Interviewer: How does a nanobody grip a surface made partly of greasy helix side chains and partly of a loop that mixes aromatic rings, acids and exposed backbone? That is the problem posed by this site on a YbaB/EbfC DNA-binding family protein from Tsukamurella.

The target sequence is: MDTTPQFWSDAAHAEKTSEQAHEVRERLARVSGTGTAARGDVRVTVGMGGRLTGVVIAGRAMEYSGEALSAEIMTAASLAEKAAAREVHSIATEFYPGLDFWDQYTGEAER

The starting nanobody is: DVQLQASGGGSVQAGGSLRLSCVASQNIADFFANGWYRQVPGSQRERVALIFFDFAHTAGSVEGRFTISRDNAKNSIYLQMNNLKPEDSAVYYCRAQGFSSYWGQGTQVTVSS

Predicted complex (target, then binder):
Amino acid sequence: MDTTPQFWSDAAHAEKTSEQAHEVRERLARVSGTGTAARGDVRVTVGMGGRLTGVVIAGRAMEYSGEALSAEIMTAASLAEKAAAREVHSIATEFYPGLDFWDQYTGEAER
Amino acid sequence: DVQLQASGGGSVQAGGSLRLSCVASQNIADFFANGWYRQVPGSQRERVALIFFDFAHTAGSVEGRFTISRDNAKNSIYLQMNNLKPEDSAVYYCRAQGFSSYWGQGTQVTVSS
């Protein structure tokens, strides 16, 4: 494959764009966010889009009431979702550095 | 060069629903990110939802009420807006971003209490 630009290089640009998209999809498939609560005794992991992929509860977290443990799990899940979203954002800016879609307002960086 | 046609706005009572549509003149699959923004007079446009590949995200102020989706076969981006509140009143703009950024003309949403 020739990586040298040509006067009419639509095929080379299309191939580079397809390779980027493929790599982005592969990276996104591996996105995993982790959140912890209950002083580390509750850990939740989620994939892209917030889908729950793991919950780990240490034995001493069983001293919590059901209501308290449920609240800690929800806290950990929320933090896991935020971590996953940050990873997606990082992937997006790595591959498309001009992309400012995550900015809350147009033309401003927000985070 | 890319044209985005936004539609689906209108007037609705608080608690109501609207579905916004945005049709692109070119293949929407060529844009890495798509989204919906809103603007009230005197303010900057505020992002309310985005979709990047299969990842969708909504602003905290509309979380659980708004859903963005994308249909590549119809070259369209959608915003389903449920449980609308008066503070959701604004002009809504769709956006498609690849190497360049393109905006729709906007569609007015007015929510009365």

Designer: The structures are computed, and every effect comes from comparing predicted interfaces, so nothing here is measured. Numbering runs sequentially along each chain, without an antibody scheme.

At the start, the binder's CDR2 lays Phe52, Phe53 and Phe55 against the target's helices and nearby loop residues. Its framework and CDR3 meet the target loop from Leu99 to Thr106. Each variant is compared with the working design, the best so far, and its mutations carry forward only if it improves on that design.

Interviewer: The binder's Asp30, in CDR1, has no stable contact with the target. Hypothetically, would p.Asp30Asn make binding worse or better?

Designer: Worse, by prediction. Asn30 makes no stable contact either, but the pose shifts, and the binder's Tyr37, Gln44 and Arg45 lose interactions with target Tyr105 and Thr106. The local contacts don't explain why removing this charge matters.

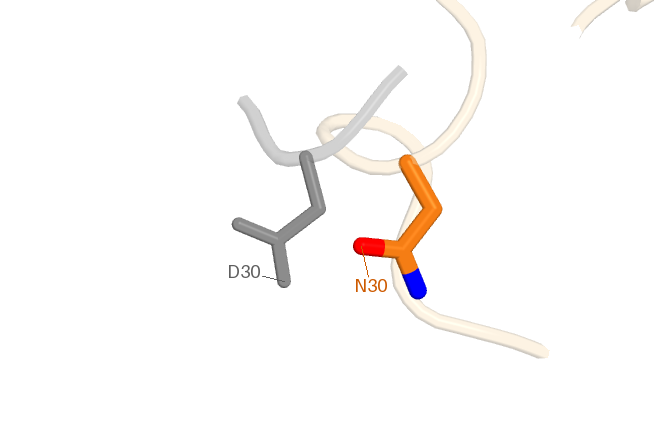
The site of p.Asp30Asn, with no target residue near enough to draw; close-ups show old side chains gray, new ones orange and target residues blue. Only one of the repeated predictions is pictured each time, with dashes for its possible hydrogen bonds; only those that persist from model to model count as bonds in the text.

Interviewer: Phe53 in CDR2 rests on target Ala21, Val24, Arg25, Leu28 and Tyr96. Is the p.Phe53Ile variant going to bind worse?

Designer: Yes, much worse in the prediction, with no reliable pose. Isoleucine is still hydrophobic, but it probably cannot cover this stretch of helix as a broad, flat ring does.

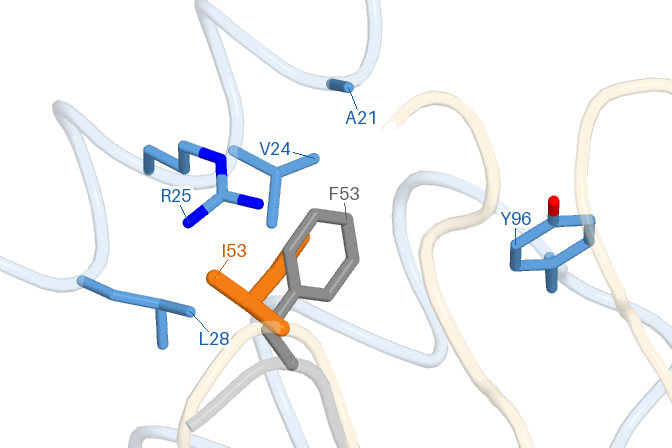
The mutation p.Phe53Ile beside target Ala21, Val24, Arg25, Leu28 and Tyr96.

Interviewer: Ser100 in CDR3 has no lasting target contact. Suppose someone swaps in p.Ser100Arg. Is that an upgrade?

Designer: No, a predicted downgrade, and the binder can no longer be placed with confidence. Serine has no contact to lose, so the cause is unclear.

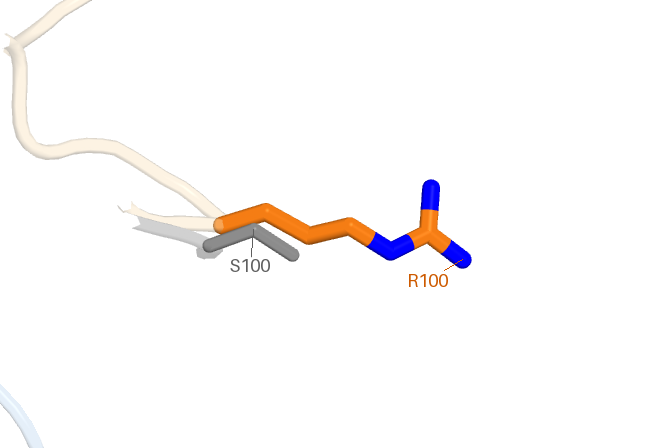
The mutation p.Ser100Arg laid onto the earlier design's pose, with no target residue in drawing range.

Interviewer: In CDR2, Leu50 touches target Phe101 and Trp102, while Phe52 touches target Val24, Leu28, Ala92, Tyr96 and Leu99. Is p.Leu50Ile/p.Phe52Val predicted to bind more strongly?

Designer: No, it appears to bind far more weakly, and no dependable pose emerges. Shrinking one side chain and reshaping the other may leave gaps in the hydrophobic core, though their effects can't be separated.

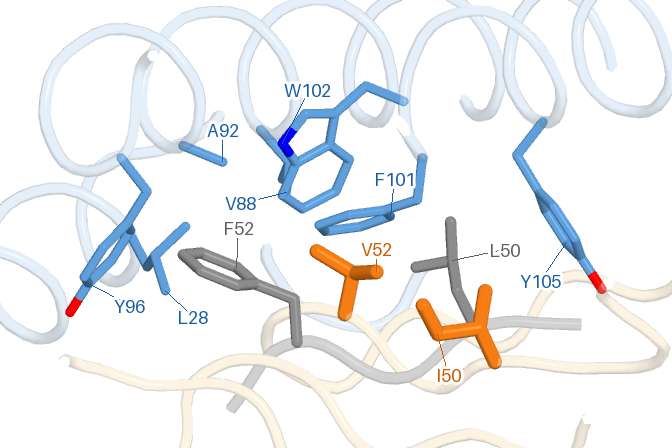
The mutations p.Leu50Ile/p.Phe52Val with target Leu28, Val88, Ala92, Tyr96, Phe101, Trp102 and Tyr105.

Interviewer: Phe99 in CDR3 only grazes target Thr17. Is p.Phe99Glu better, worse or the same as the working design?

Designer: About the same, as modelled. Glu99 finds no regular partner, and the pose shifts, costing some framework contacts with target Tyr105 and Thr106. The ring apparently contributes little, and the starting sequence remains the working design.

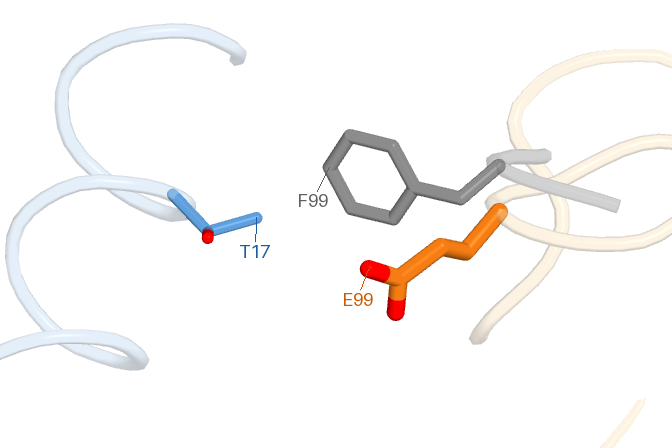
The mutation p.Phe99Glu near target Thr17.

Interviewer: Back to the binder's Phe52, which bridges the target's helices and its Tyr96 and Leu99. How is binding affected by p.Phe52Trp?

Designer: Very negatively, the prediction says, and the pose becomes uncertain. This mutation stands alone, so it shows that being aromatic is not enough here. The larger indole probably fits poorly where a phenyl ring sits.

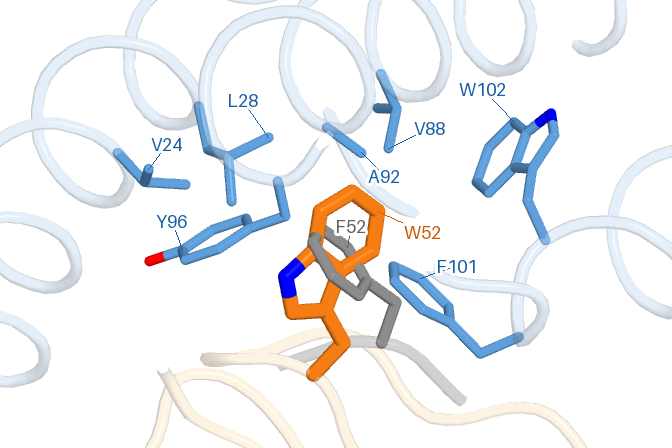
The mutation p.Phe52Trp among target Val24, Leu28, Val88, Ala92, Tyr96, Phe101 and Trp102.

Interviewer: Near Phe52 and its hydrophobic patch, the binder's Phe55 touches target Met48, Ala85, Val88 and Trp102. Would p.Phe52Lys/p.Phe55Ser make binding worse or better?

Designer: Far worse, as computed, with no trustworthy pose. Putting a charge and a small polar group in place of two rings likely sacrifices much of the buried nonpolar surface. Neither can be blamed alone.

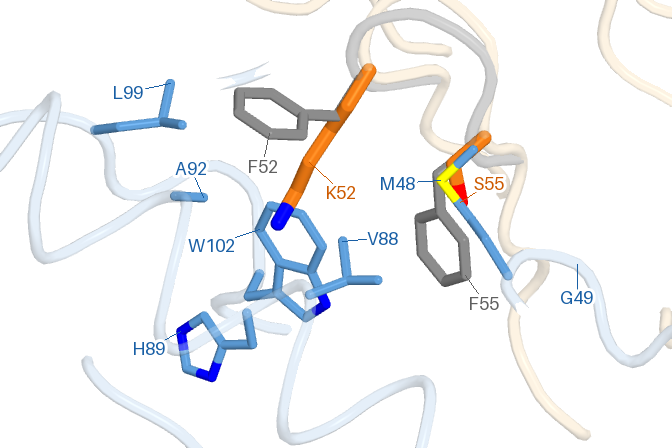
The mutations p.Phe52Lys/p.Phe55Ser laid onto the earlier design's pose, with target Met48, Val88, Ala92, Leu99 and Trp102.

Interviewer: Phe32 in CDR1 leans against target Tyr96. Is the p.Phe32Pro variant going to bind worse?

Designer: No, it is predicted to bind better, and it becomes the working design. Pro32 keeps the contact with that tyrosine, although the backbone hydrogen bond from binder Arg45 to target Thr106 disappears. No added contact explains the gain. A compact side chain may simply sit more comfortably at this edge.

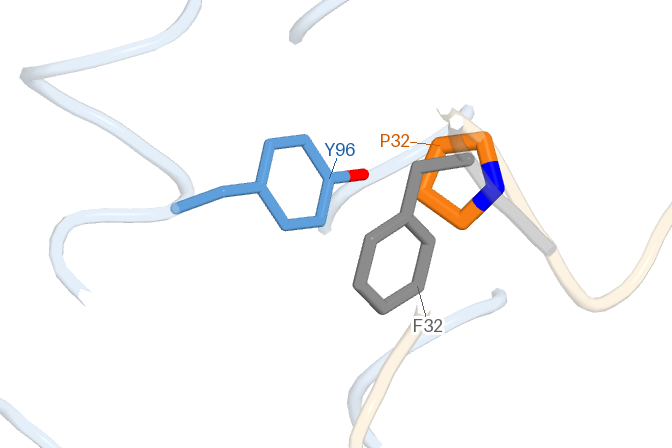
The mutation p.Phe32Pro beside target Tyr96.

Interviewer: The binder's Phe55 lies against target Met48, Ala85, Val88 and Trp102, and its Phe99 now has no consistent contact. Suppose someone swaps in p.Phe55Tyr/p.Phe99Glu. Is that an upgrade?

Designer: Yes, a predicted upgrade, and both join Pro32 in the working design. Tyr55 keeps the same neighbours, Glu99 has no stable partner, and binder Arg45 regains its backbone bond to target Thr106. Since p.Phe99Glu alone made little difference earlier, the tyrosine may matter more. But it isn't tested alone, and no hydrogen bond is seen for its hydroxyl.

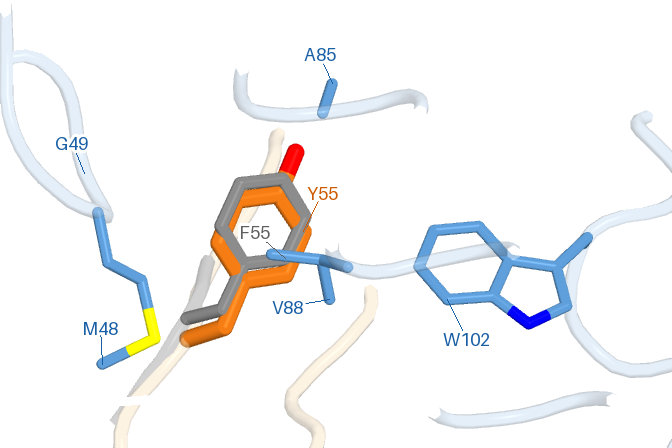
The mutation p.Phe55Tyr with target Met48, Gly49, Ala85, Val88 and Trp102.

Interviewer: Ala56 in CDR2 has no stable contact, and Gly98 in CDR3 just brushes target Leu99. Is p.Ala56Ile/p.Gly98Leu predicted to bind more strongly?

Designer: No, it appears comparable. Ile56 engages nothing consistently. The binder's Leu98 reaches target Tyr96 and its Arg95 meets target Phe101, while its Tyr55 loses target Ala85. Extra hydrophobic bulk at the rim seems to buy little.

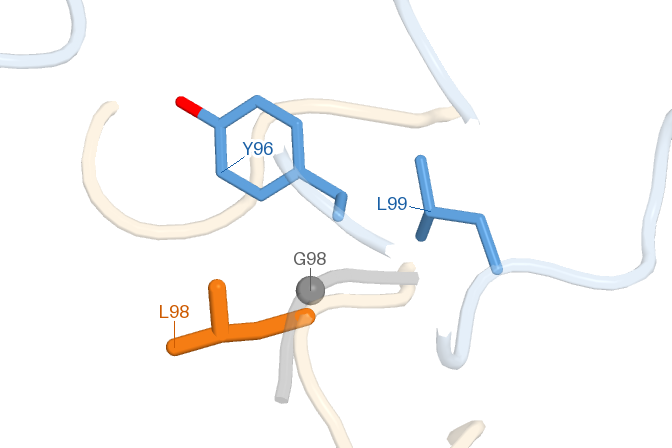
The mutation p.Gly98Leu near target Tyr96 and Leu99.

Interviewer: In the working design, Phe52 touches target Val24, Leu28, Ala92, Tyr96 and Phe101, and Gly98 skims target Leu99. Is p.Phe52Val/p.Gly98Val better, worse or the same?

Designer: Much worse, by prediction. Val52 trades all those partners for target Trp102, while Val98 still only skims the leucine. Binder Arg70 also comes near target Arg25, a pairing of like charges. The missing ring is the likeliest cause, though it isn't isolated.

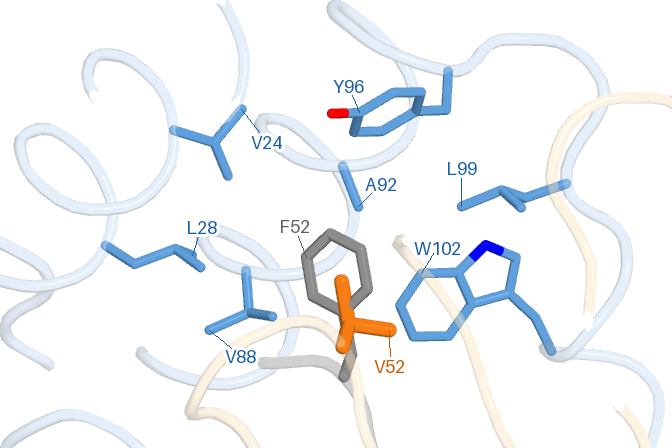
The mutation p.Phe52Val with target Val24, Leu28, Val88, Ala92, Tyr96, Leu99 and Trp102.

Interviewer: The binder's Pro32 sits against target Tyr96. How is binding affected by p.Pro32Tyr?

Designer: Negatively, in the prediction. Tyr32 touches both Tyr96 and Leu99 on the target, but the pose shifts. Binder Ala33 loses target Phe101, and framework interactions with target Tyr105 and Thr106 drop away. Like the original phenylalanine, this large ring may be too bulky for the spot.

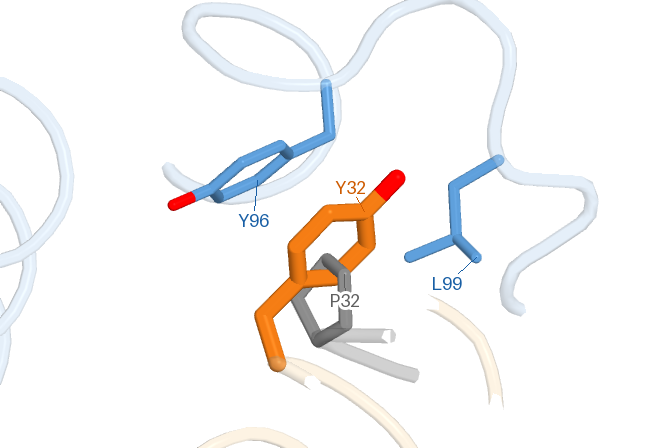
The mutation p.Pro32Tyr beside target Tyr96 and Leu99.

Interviewer: In CDR2, Ile51 has only a glancing contact with target Phe101, while Phe53 covers the helix from target Ala21 to Leu28, plus Tyr96. Would p.Ile51Tyr/p.Phe53Val make binding worse or better?

Designer: Worse, as modelled. Tyr51 has no stable contact, and Val53 keeps target Val24, Arg25 and Leu28 but loses Ala21 and Tyr96. Binder Asp54 gains a salt bridge to target Arg25, which may soften the loss. The result fits a need for the ring's reach, although Tyr51 could contribute.

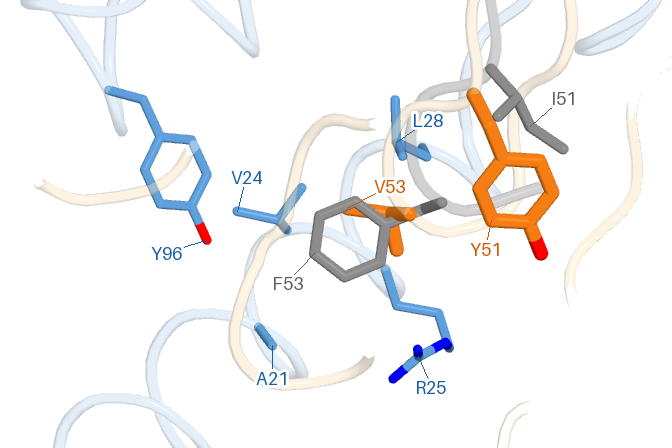
The mutations p.Ile51Tyr/p.Phe53Val with target Ala21, Val24, Arg25, Leu28 and Tyr96.

Interviewer: Ala33 in CDR1 touches target Leu99 and Phe101, and the binder's Phe52 meets that same Phe101, along with Tyr96 and the helices. Is p.Ala33Phe/p.Phe52Tyr going to bind worse?

Designer: Yes, it is expected to bind far worse. Phe33 spreads onto target Ala92 and Tyr96, former partners of Phe52, leaving Tyr52 with target Val88 and Phe101. The pose shifts and framework contacts are lost. The rings may compete for space, or the hydroxyl may be unwelcome in a nonpolar patch.

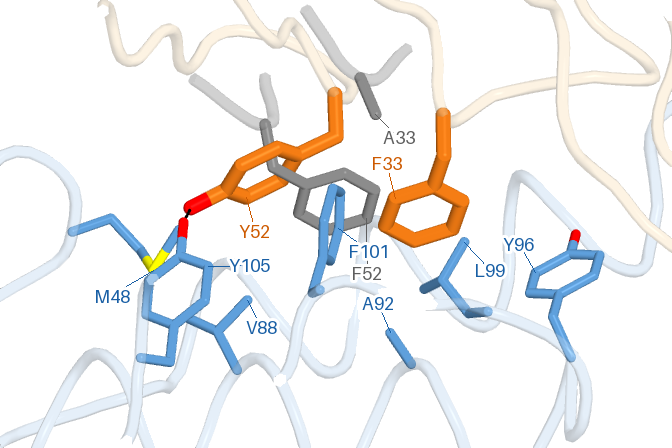
The mutations p.Ala33Phe/p.Phe52Tyr among target Met48, Val88, Ala92, Tyr96, Leu99, Phe101 and Tyr105.

Interviewer: Take the binder's Pro32 again, on target Tyr96. Suppose someone swaps in p.Pro32Val. Is that an upgrade?

Designer: No, more of a wash in the prediction, so proline stays. Val32 touches target Tyr96 and Leu99, and binder Phe52 exchanges target Phe101 for Leu99 and Trp102. With valine matching proline and both aromatics doing worse, compactness probably matters more than proline's rigidity.

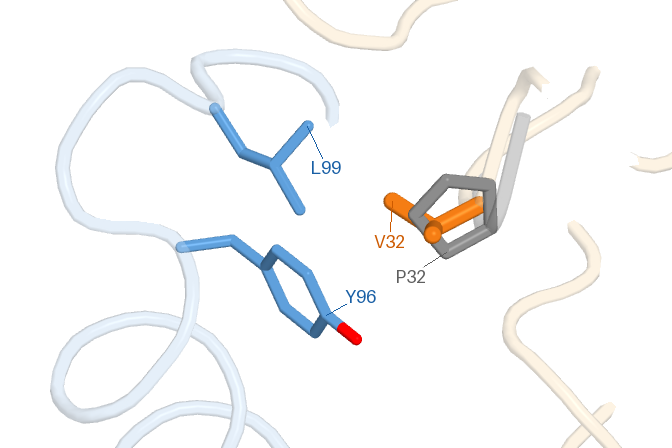
The mutation p.Pro32Val beside target Tyr96 and Leu99.

Interviewer: The binder's Phe52 and Phe53 share target Val24, Leu28 and Tyr96, with further contacts on either side. Is p.Phe52Trp/p.Phe53Ser predicted to bind more strongly?

Designer: No, it appears to bind much more weakly. Trp52 keeps the old partners and adds target Val88, Ile91 and Trp102, but Ser53 hardly reaches the helix. Tryptophan already fares poorly alone, and serine probably leaves nonpolar surface uncovered. Touching more residues need not mean fitting better.

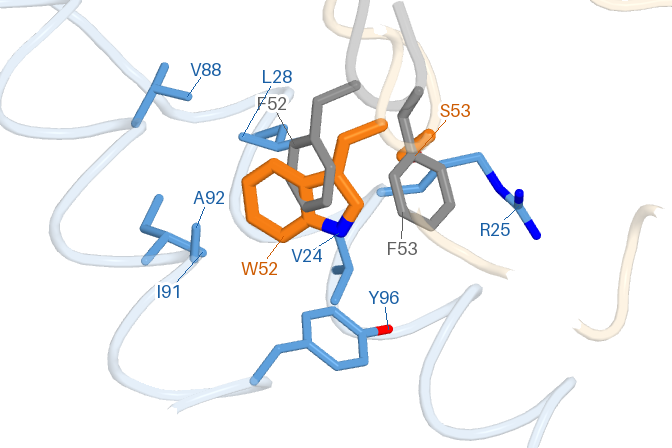
The mutations p.Phe52Trp/p.Phe53Ser with target Val24, Arg25, Leu28, Val88, Ile91, Ala92 and Tyr96.

Interviewer: The binder's Gly98 makes only light contact with target Leu99. Is p.Gly98Ser better, worse or the same?

Designer: Essentially the same, as computed. Ser98 touches that leucine just as lightly. Binder Tyr55 picks up target Gly49, and binder Arg45 loses some contact with target Thr106. There seems to be room for a small polar group, but no use for it.

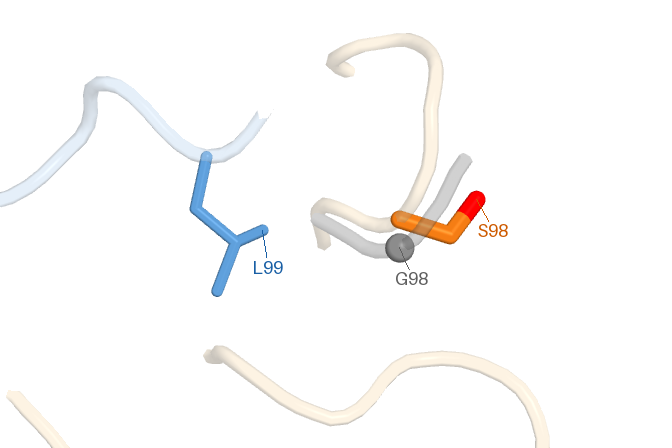
The mutation p.Gly98Ser near target Leu99.

Interviewer: And from that same glycine, at the edge of target Leu99, how is binding affected by p.Gly98Leu alone?

Designer: It isn't, really, according to the prediction. Leu98 again reaches target Tyr96, and binder Phe52 adds target Leu99. Glycine, serine and leucine perform alike, which suggests a permissive rim position.

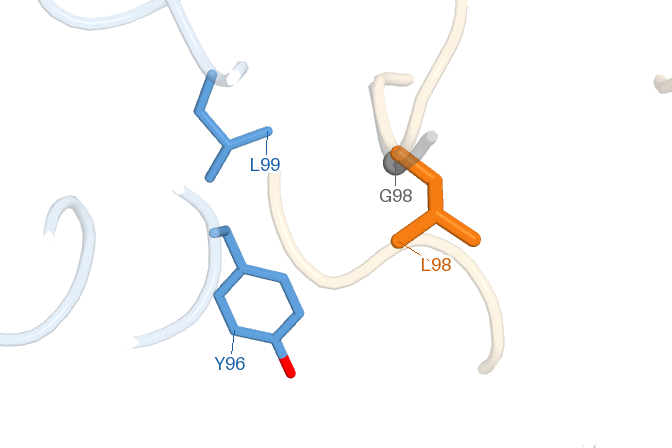
The mutation p.Gly98Leu near target Tyr96 and Leu99.

Interviewer: Which design is best overall?

Designer: The one carrying p.Phe32Pro/p.Phe55Tyr/p.Phe99Glu. It is predicted to bind far better than the start, though its interface is modelled with only moderate confidence.

Its sequence is: DVQLQASGGGSVQAGGSLRLSCVASQNIADFPANGWYRQVPGSQRERVALIFFDYAHTAGSVEGRFTISRDNAKNSIYLQMNNLKPEDSAVYYCRAQGESSYWGQGTQVTVSS

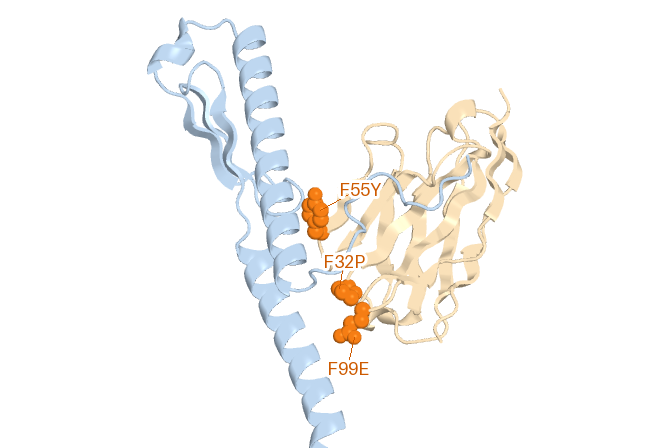
The whole final complex, with the target pale blue, the binder pale orange and side chains that differ from the start as orange spheres.

Interviewer: So what does this target want from a binder?

Designer: The predictions favor a closely fitted aromatic core in CDR2: Phe52 between the target's helices and loop, Phe53 across target Ala21 to Leu28, and a ring at 55, tyrosine in the best design, against target Met48, Ala85, Val88 and Trp102. Binder position 32 does best with something compact and nonpolar on target Tyr96, while positions 98 and 99 tolerate some variety.

Along the target loop, the model has binder Ala33 and Leu50 against Phe101, binder Arg47 hydrogen bonding to the backbone from Phe101 to Gln104, binder Arg45 bonding to the Thr106 backbone, and binder Arg95 forming a salt bridge with Asp100. None of these is mutated alone, so their importance is inferred from contacts.

The predictions argue against replacing Phe52, even with a larger ring, shrinking Phe53, or putting an aromatic at binder position 32. They also disfavor p.Asp30Asn and p.Ser100Arg, so a position without contacts is not automatically free to change.